A binder to this site must grip a loop rich in glycine and small residues, where much of the available chemistry is backbone, while also accommodating the charged and aliphatic side chains around it. The target is a RidA family protein from Cloacibacillus evryensis, and the binder is an antibody Fv. All structures and outcomes here are computed, and none has been checked by experiment.

Target sequence: MAKNGTFHLGGNRMTRKVVNCDKVPPAIGSYSQGVWAGNLLFLTGVCGADAGSGEILGHGDIRVETKAAMETAKAMLASEGLTFDNVVNARIYITSFDDFKKIDEVYRSYFTAPYPARATVETAKLADGAHVEIVFVAYKE

Starting Fv: VH: EVQLVQSGAEVKKPGSSVKVSCKASGYNFLFHAIHWVRQAPGQSLEWIGYIYPAVGITDYNQKFKNRATLTVDNPTNTAYMELSSLRSEDTAFYYCVNGFYDNDYWGQGTLVTVSS VL: DIQLTQSPSTLSASVGDRVTITCRASESADDGDYNKITWFQQKPGKAPKLLMYAVSNLASGVPSRFSGSGSGTEFTLTISSLQPDDFATYYCQQRYGGRNSFGQGTKVEVK

Here is the predicted structure of the unmutated complex.
């Protein structure tokens, strides 16, 4: 219940504070590259995609695909004045756990311990033929 | 604006190599693959390969895999295509190409002529 | 490797004609993946110009008389009313995983 027996509804939708990084593929669709909620930054999933065309890079070399994805996330974080030290959560989606060791090897090279909270899930398929997609949440003190 | 400016025409002897440059401007060079495509006079387009500058990843048309080498110089925003063991059949216009979602940008082309 | 075959190889037409060019792929795209057939226009002595991308989307600055359609292994480029500027050679292209294949081209020439 609202204070004093009234609901204070904002009347309109909240205005989102979004990321607009010009060094990564533009948001083509019903999503933002990232959204701030207080001190938390929720980033869109990153794939190893060419920033211009959106094509998935690596042609079956998962280490290269993962590195392209991580470099994309690096660019988005940097556009907001952040680094991977600000990352508190990661969700990693992969198409095969046979790739996990290779993906993790690349992934961890971007961090210094202690690491973000993380979950890894095998999925049947990812968009545009991707074999890895990573979703980061960052925090700014 | 996006621009791709290539090196000038070359005349080469069979068995030698050629290195064509492509200087890019107007976008972030690191995160856009540069493709190389050739067209012999009166012939169709033929894809050679690409390079992704941020990580140096390359992929090649199988026809060229043992003769073509794609490289970049990131500080100068320049891509290079080197083709070795040249034959007369390699006489063509060579283009660098950078794709965006709703447009492609092509270099002006570099004529490489291979003759004795 | 996907191979692309265009038909016809040459087409004679007059201004105002409806022109249709076909591109046939040797195999369909993987597991419901979006097929990324692209069309280029090329005039003598010039680099190719992007015309259509992702089957049916017009590239920036391309007139609405151009349209693309298709699915599976068969794709078409249509010019609803041919203009003098449209006499050129047209190429289809498949893009997948960064790899590219080109059709052999279709020359549209004055009747």
């Amino acid at each position: 219940m609202a204070k004093n027996g009234t609901f204070h509804l904002g009347g309109n939708r909240m205005t989102r504070k979004v990321v607009n990084c010009d060094k990564v593929p533009p948001a083509i669709g019903s999503y933002s590259q990232g959204v701030w909620a207080g001190n938390l930054l929720f980033l869109t999933g990153v794939c190893g995609a060419d920033a211009g065309s959106g094509e998935i890079l690596g042609h079956g070399d998962i280490r290269v695909e993962t590195k392209a994805a991580m470099e994309t996330a690096k660019a988005m974080l940097a556009s907001e004045g952040l680094t991977f030290d600000n990352v508190v959560n990661a969700r990693i989606y992969i198409t095969s756990f046979d790739d996990f060791k290779k993906i993790d090897e690349v992934y961890r090279s971007y961090f210094t311990a202690p690491y973000p909270a993380r979950a890894t899930v095998e999925t049947a398929k990812l968009a545009d033929g991707a074999h890895v997609e990573i979703v980061f949440v960052a925090y700014k003190e | 604006e996006v621009q791709l400016v290539q090196s000038g025409a070359e005349v080469k002897k069979p068995g030698s190599s050629v290195k064509v440059s492509c200087k890019a401007s107007g976008y972030n060079f690191l995160f856009h693959a540069i493709h190389w495509v050739r067209q012999a006079p009166g012939q169709s387009l033929e894809w050679i390969g690409y390079i992704y500058p941020a990580v140096g990843i390359t992929d090649y048309n199988q026809k060229f895999k043992n003769r073509a080498t794609l490289t970049v110089d990131n500080p100068t925003n320049t891509a290079y295509m080197e083709l070795s063991s040249l034959r007369s059949e390699d006489t063509a216009f060579y283009y660098c190409v950078n794709g965006f979602y709703d447009n492609d940008y092509w270099g002006q082309g570099t004529l490489v002529t291979v003759s004795s | 490797d996907i191979q692309l075959t265009q038909s016809p190889s040459t087409l004679s037409a007059s201004v105002g004609d409806r022109v249709t060019i076909t591109c046939r792929a040797s195999e369909s795209a993987d597991d419901g993946d979006y097929n990324k057939i692209t069309w280029f226009q090329q005039k003598p002595g010039k680099a190719p110009k992007l015309l259509m991308y992702a089957v049916s989307n017009l590239a920036s600055g391309v007139p609405s008389r151009f349209s693309g359609s298709g699915s599976g292994t068969e794709f078409t480029l249509t010019i609803s009313s041919l203009q003098p500027d449209d006499f050129a050679t047209y190429y289809c292209q498949q893009r997948y995983g960064g790899r590219n294949s080109f059709g052999q081209g279709t020359k549209v020439e004055v009747k």

Residues are numbered sequentially along each chain. Each design is built on, and compared with, the best so far, called the incumbent.

Problem. How does heavy-chain Y50V, in CDR-H2, fare?

Solution. Predicted affinity decreases sharply. Tyr50 rests against target Leu57, and the valine variant has no reliable pose. Valine is hydrophobic too, but probably too short to reach.

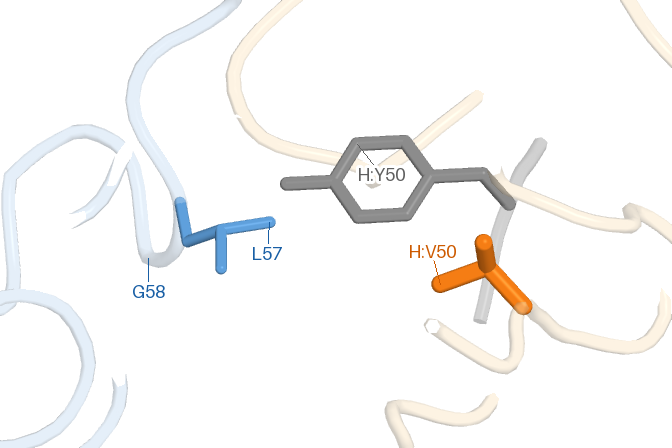
Heavy-chain Y50V near target Leu57 and Gly58, with the old side chain gray, the new orange and the target blue. In every panel, a dashed line is a polar contact in that particular model; the discussion ignores those that don't recur across predictions.

Problem. What follows from heavy-chain H32G/Y52F with light-chain R99T?

Solution. The design comes out far behind in the prediction. Originally, His32 touches target Ala51 and hydrogen-bonds to the Gly52 backbone, Tyr52 meets target Leu57, and Arg99 hydrogen-bonds to target His59. Each swap removes a polar group, but the new pose is uncertain and blame cannot be divided.

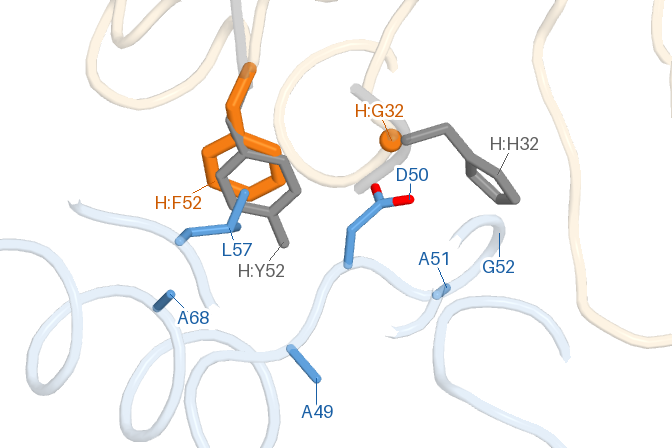
Heavy-chain H32G/Y52F near target Ala51, Gly52 and Leu57.

Problem. What does light-chain K36R/R95T/G98Y do?

Solution. It is predicted to be deleterious. All three original residues only graze the target around Glu55, and the variant cannot be placed with confidence. Such faint contacts do not explain the loss.

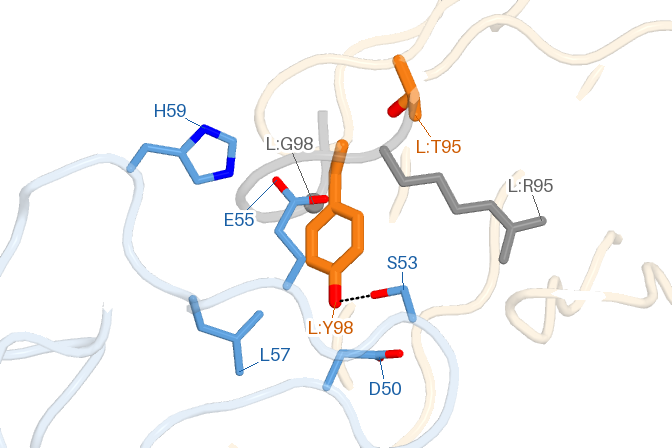
Light-chain R95T/G98Y near target Ser53, Glu55 and Leu57.

Problem. How does heavy-chain V55Y with light-chain K36Y compare?

Solution. Predicted affinity decreases. Val55 leans on target Glu71 in a helix, while Lys36 brushes target Glu55 and Asp128. No dependable pose emerges; added bulk or the loss of positive charge near those acids may be responsible.

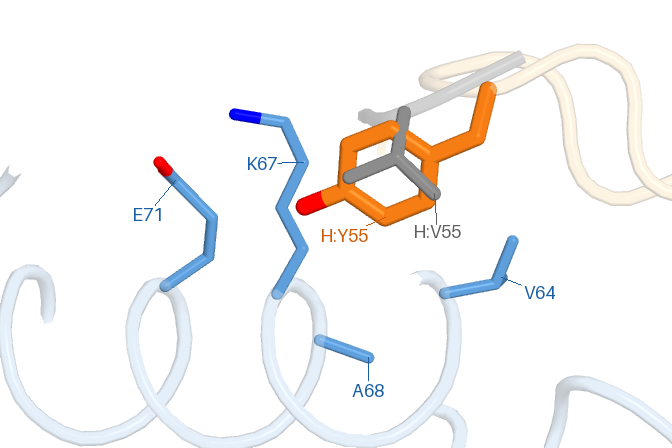
Heavy-chain V55Y near target Lys67, Ala68 and Glu71.

Problem. What about light-chain D33Q/K36Y, both in CDR-L1?

Solution. This pair falls behind in the prediction. Asp33 forms a salt bridge with target Lys125, which neutral glutamine cannot reproduce. However, Lys36 also loses its charge and the pose is unresolved, so the cause stays open.

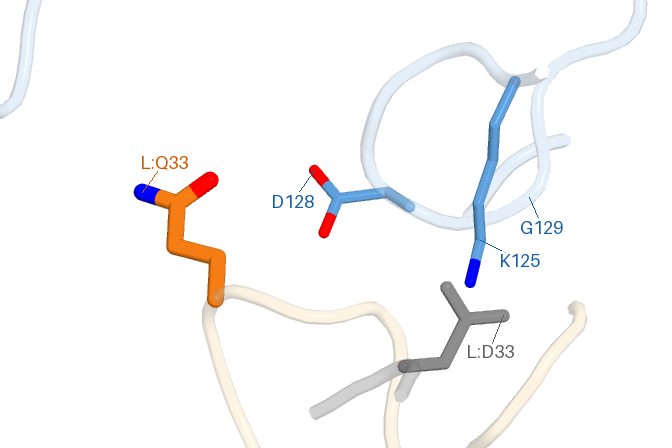
Light-chain D33Q laid onto the incumbent's pose, near target Lys125 and Asp128.

Problem. What is the effect of light-chain D30P/G97E/G98D?

Solution. The predicted effect is deleterious, with no trustworthy pose. Asp30 has no stable target contact, but the Gly97 backbone hydrogen-bonds to target Glu55, which Gly98 also skims. New carboxylates there could repel that glutamate.

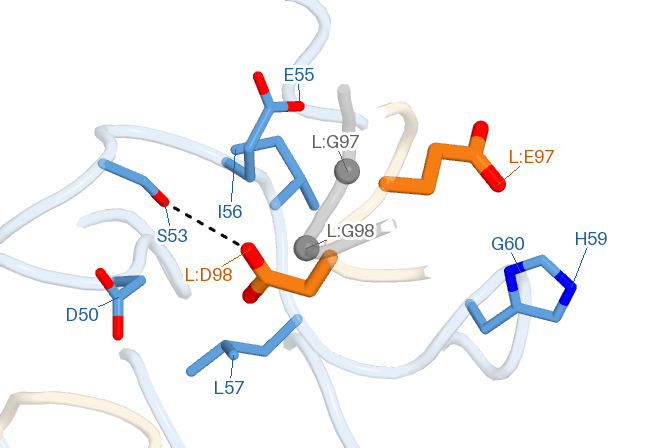
Light-chain G97E/G98D near target Glu55, Ile56 and His59.

Problem. Where does heavy-chain N28T with light-chain D33Y/R99K land?

Solution. It comes out behind in the prediction, its pose uncertain. Asn28 scarcely reaches target Lys23, so the likelier costs are Asp33's salt bridge to target Lys125 and Arg99's hold on target His59. Lysine keeps arginine's charge but lacks its flat guanidinium group.

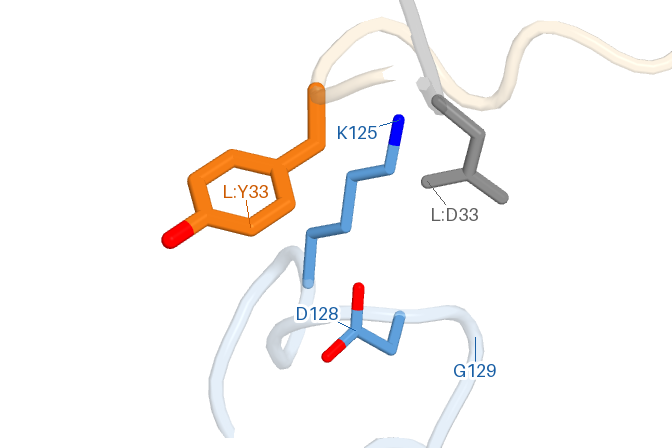
Light-chain D33Y laid onto the incumbent's pose, near target Lys125 and Asp128.

Problem. How does light-chain R99N, in CDR-L3, perform?

Solution. Predicted affinity decreases. Arg99 both hydrogen-bonds to and lies against target His59, whereas the asparagine variant yields no convincing pose. This lone swap suggests that arginine's reach, shape or charge matters.

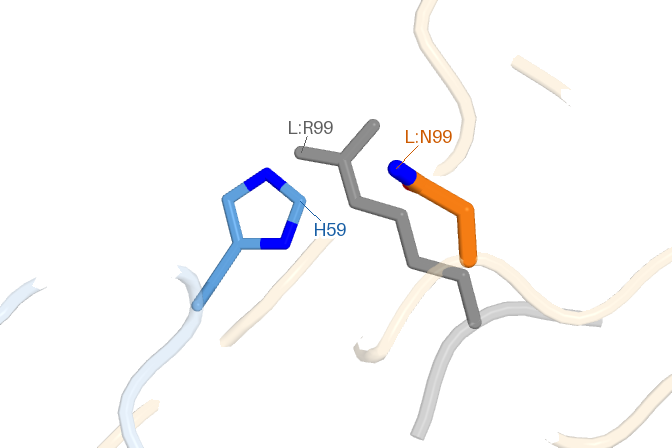
Light-chain R99N near target His59.

Problem. What results from light-chain G97Y, also in CDR-L3?

Solution. Predicted affinity increases, making this the incumbent. Tyr97 keeps glycine's backbone hydrogen bond to target Glu55 and adds packing against Ile56, His59, Gly129 and His131. It also bonds backbone to backbone with His59 and hydrogen-bonds to the Gly129 backbone. The ring apparently fills vacant space between target loops.

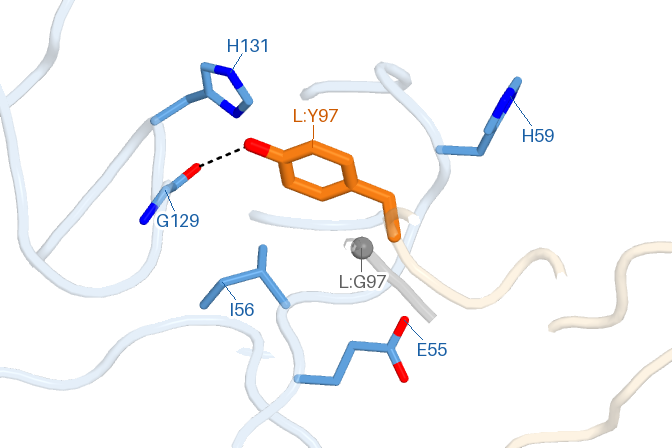
Light-chain G97Y among target Glu55, Ile56, His59, Gly129 and His131.

Problem. How does heavy-chain H32Q/I57Y/G99N, spanning all three CDRs, fare?

Solution. It comes out far ahead in the prediction and becomes the incumbent. Gln32 gives up histidine's hydrogen bond to target Gly52 but nestles against Ala51 and Gly52. Tyr57 keeps isoleucine's contact with target Val64, adding packing and a hydrogen bond at the Gly58 backbone. Asn99 bonds backbone to backbone with target Ser53, which glycine hardly reached. Closer engagement of the loop plausibly helps, though no swap can be credited alone.

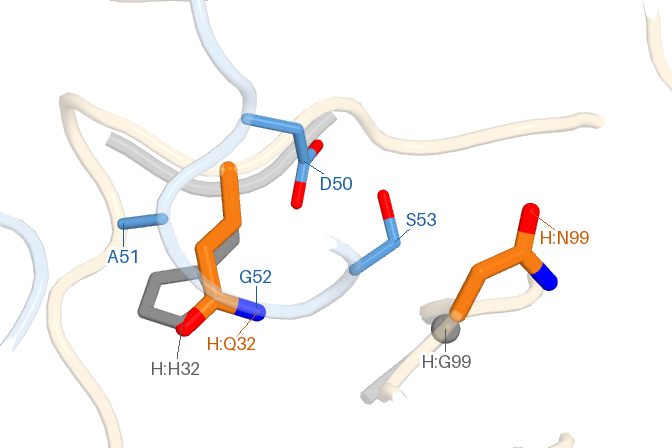
Heavy-chain H32Q/G99N near target Asp50, Ala51, Gly52 and Ser53.

Problem. What does light-chain Y34F/Y97W do?

Solution. It is predicted to be deleterious. Phe34 loses tyrosine's packing on target Asp128 and Gly129. Trp97 still meets target Ile56, His59 and His131, but loses the hydrogen bonds to Glu55 and Gly129. Heavy-chain Tyr101 also leaves target Ile28. Both swaps remove a hydroxyl, hinting that a ring alone is insufficient in at least one place.

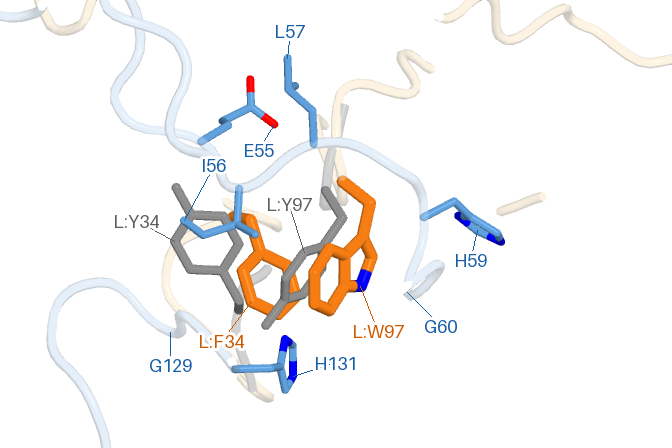
Light-chain Y34F/Y97W near target Glu55, His59, Gly129 and His131.

Problem. What follows from heavy-chain V55I/F100R?

Solution. The pair is predicted to be beneficial and takes over as incumbent. Ile55 extends valine's packing on target Lys67 and Ala68 to Glu71, while Arg100 lies against target Gly52 as phenylalanine did. Fuller coverage of the helix may help, but neither swap is tested separately. The gain comes despite lost heavy-chain contacts: Tyr50 with target Gly58, Tyr52 with Ala68, and Asn99 with Ser53.

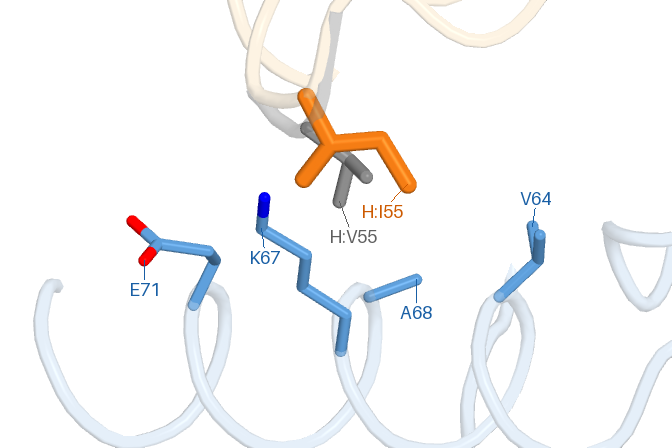
Heavy-chain V55I beside target Lys67, Ala68 and Glu71.

Problem. How does light-chain Y96D, in CDR-L3, compare?

Solution. It is predicted to be neutral, and the incumbent stays. Tyr96 rests on target His59, whereas aspartate only brushes His59 and Glu55. Heavy-chain Asn28 gains a hydrogen bond to the target Lys23 backbone, perhaps compensating.

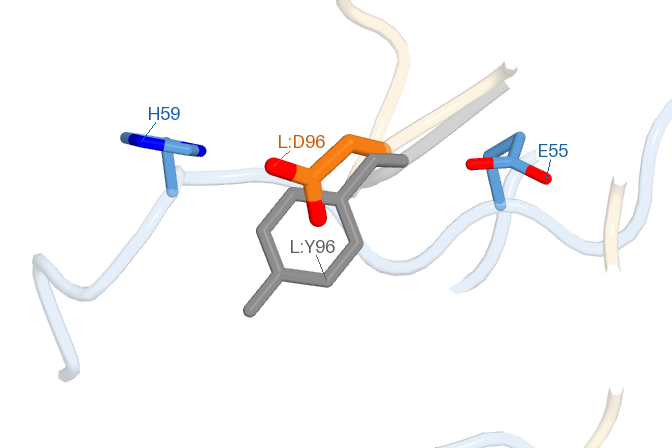
Light-chain Y96D near target Glu55 and His59.

Problem. What is the effect of heavy-chain Y101I, in CDR-H3?

Solution. Predicted affinity is essentially unchanged, so the swap is not kept. Isoleucine loses tyrosine's contact with target Pro26 but retains packing on Ser53 and the backbone-to-backbone bond with Gly52. Light-chain Gly32 gains a backbone hydrogen bond to target Lys125. The ring seems dispensable.

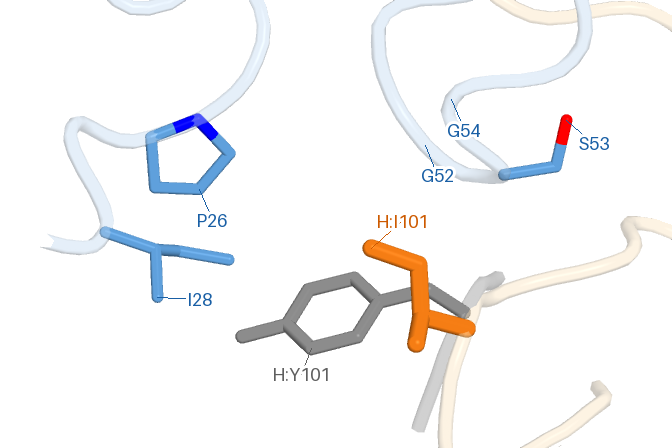
Heavy-chain Y101I near target Pro26, Gly52 and Ser53.

Problem. Where does heavy-chain Y50T with light-chain D31Q/R99Y land?

Solution. It trails the incumbent in the prediction. Thr50 loses target Leu57, and Tyr99 lies against target His59 without arginine's hydrogen bond. Gln31 trades a glancing contact with target Lys125 for others at His59 and His131. Heavy-chain Tyr57 and light-chain Tyr97 also lose hydrogen bonds to the target backbone. New heavy-chain contacts with target Lys23, His59 and Thr72 apparently fail to compensate.

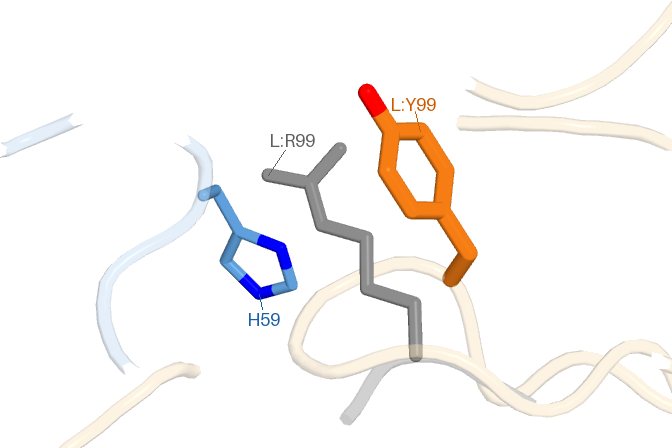
Light-chain R99Y near target His59.

Problem. What results from heavy-chain F31H/I55Q with light-chain Y96F?

Solution. Predicted affinity decreases steeply. His31 keeps the backbone bond to target Ala51 but loses phenylalanine's packing on Lys23, Glu71 and Ala75. Gln55 keeps target Lys67 and gains packing and a hydrogen bond at Val64, but leaves Ala68 and Glu71. Phe96 slips off target His59, and light-chain Arg99 loses its hydrogen bond there. Since Y96D is tolerated, the more polar residues facing the helix are the likelier cause.

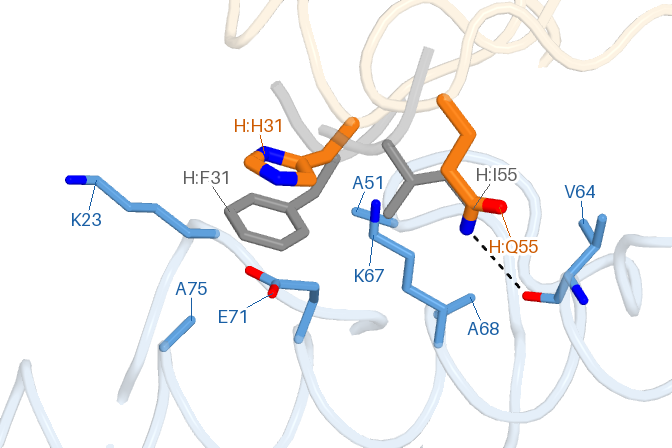
Heavy-chain F31H/I55Q near target Lys23, Val64, Glu71 and Ala75.

The best design overall carries heavy-chain H32Q/V55I/I57Y/G99N/F100R and light-chain G97Y. It comes out far ahead of the start in the prediction, with a confidently modelled interface.

Final Fv: VH: EVQLVQSGAEVKKPGSSVKVSCKASGYNFLFQAIHWVRQAPGQSLEWIGYIYPAIGYTDYNQKFKNRATLTVDNPTNTAYMELSSLRSEDTAFYYCVNNRYDNDYWGQGTLVTVSS VL: DIQLTQSPSTLSASVGDRVTITCRASESADDGDYNKITWFQQKPGKAPKLLMYAVSNLASGVPSRFSGSGSGTEFTLTISSLQPDDFATYYCQQRYYGRNSFGQGTKVEVK

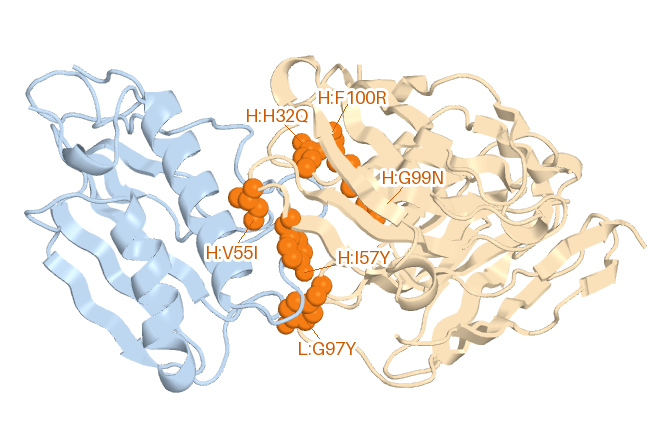
The final complex, with the target pale blue, the binder pale orange and the changed side chains as orange spheres.

The predictions favor a binder that hydrogen-bonds along the target loop from Asp50 to His59 and packs on either side of it. On the light chain, they favor Tyr97, bridging to target Gly129 and His131, and Arg99 against His59; each position has support from a single swap. Lys36 supplies a salt bridge to target Glu55 in the final model.

On the heavy chain, they favor Tyr50 against target Leu57, again supported by a single swap. With evidence only from combined swaps, they also favor hydrophobic Phe31 and Ile55 against the helix, Tyr57 at target Gly58 and Val64, and Gln32 at Ala51 and Gly52. Heavy-chain 101 and light-chain 96 each tolerate a non-aromatic replacement.

The predictions disfavor shortening heavy-chain Tyr50 or replacing light-chain Arg99. More tentatively, they argue against acids at light-chain 97 and 98, removing the hydroxyls of light-chain Tyr34 and Tyr97 together, and polar replacements at heavy-chain 31 and 55.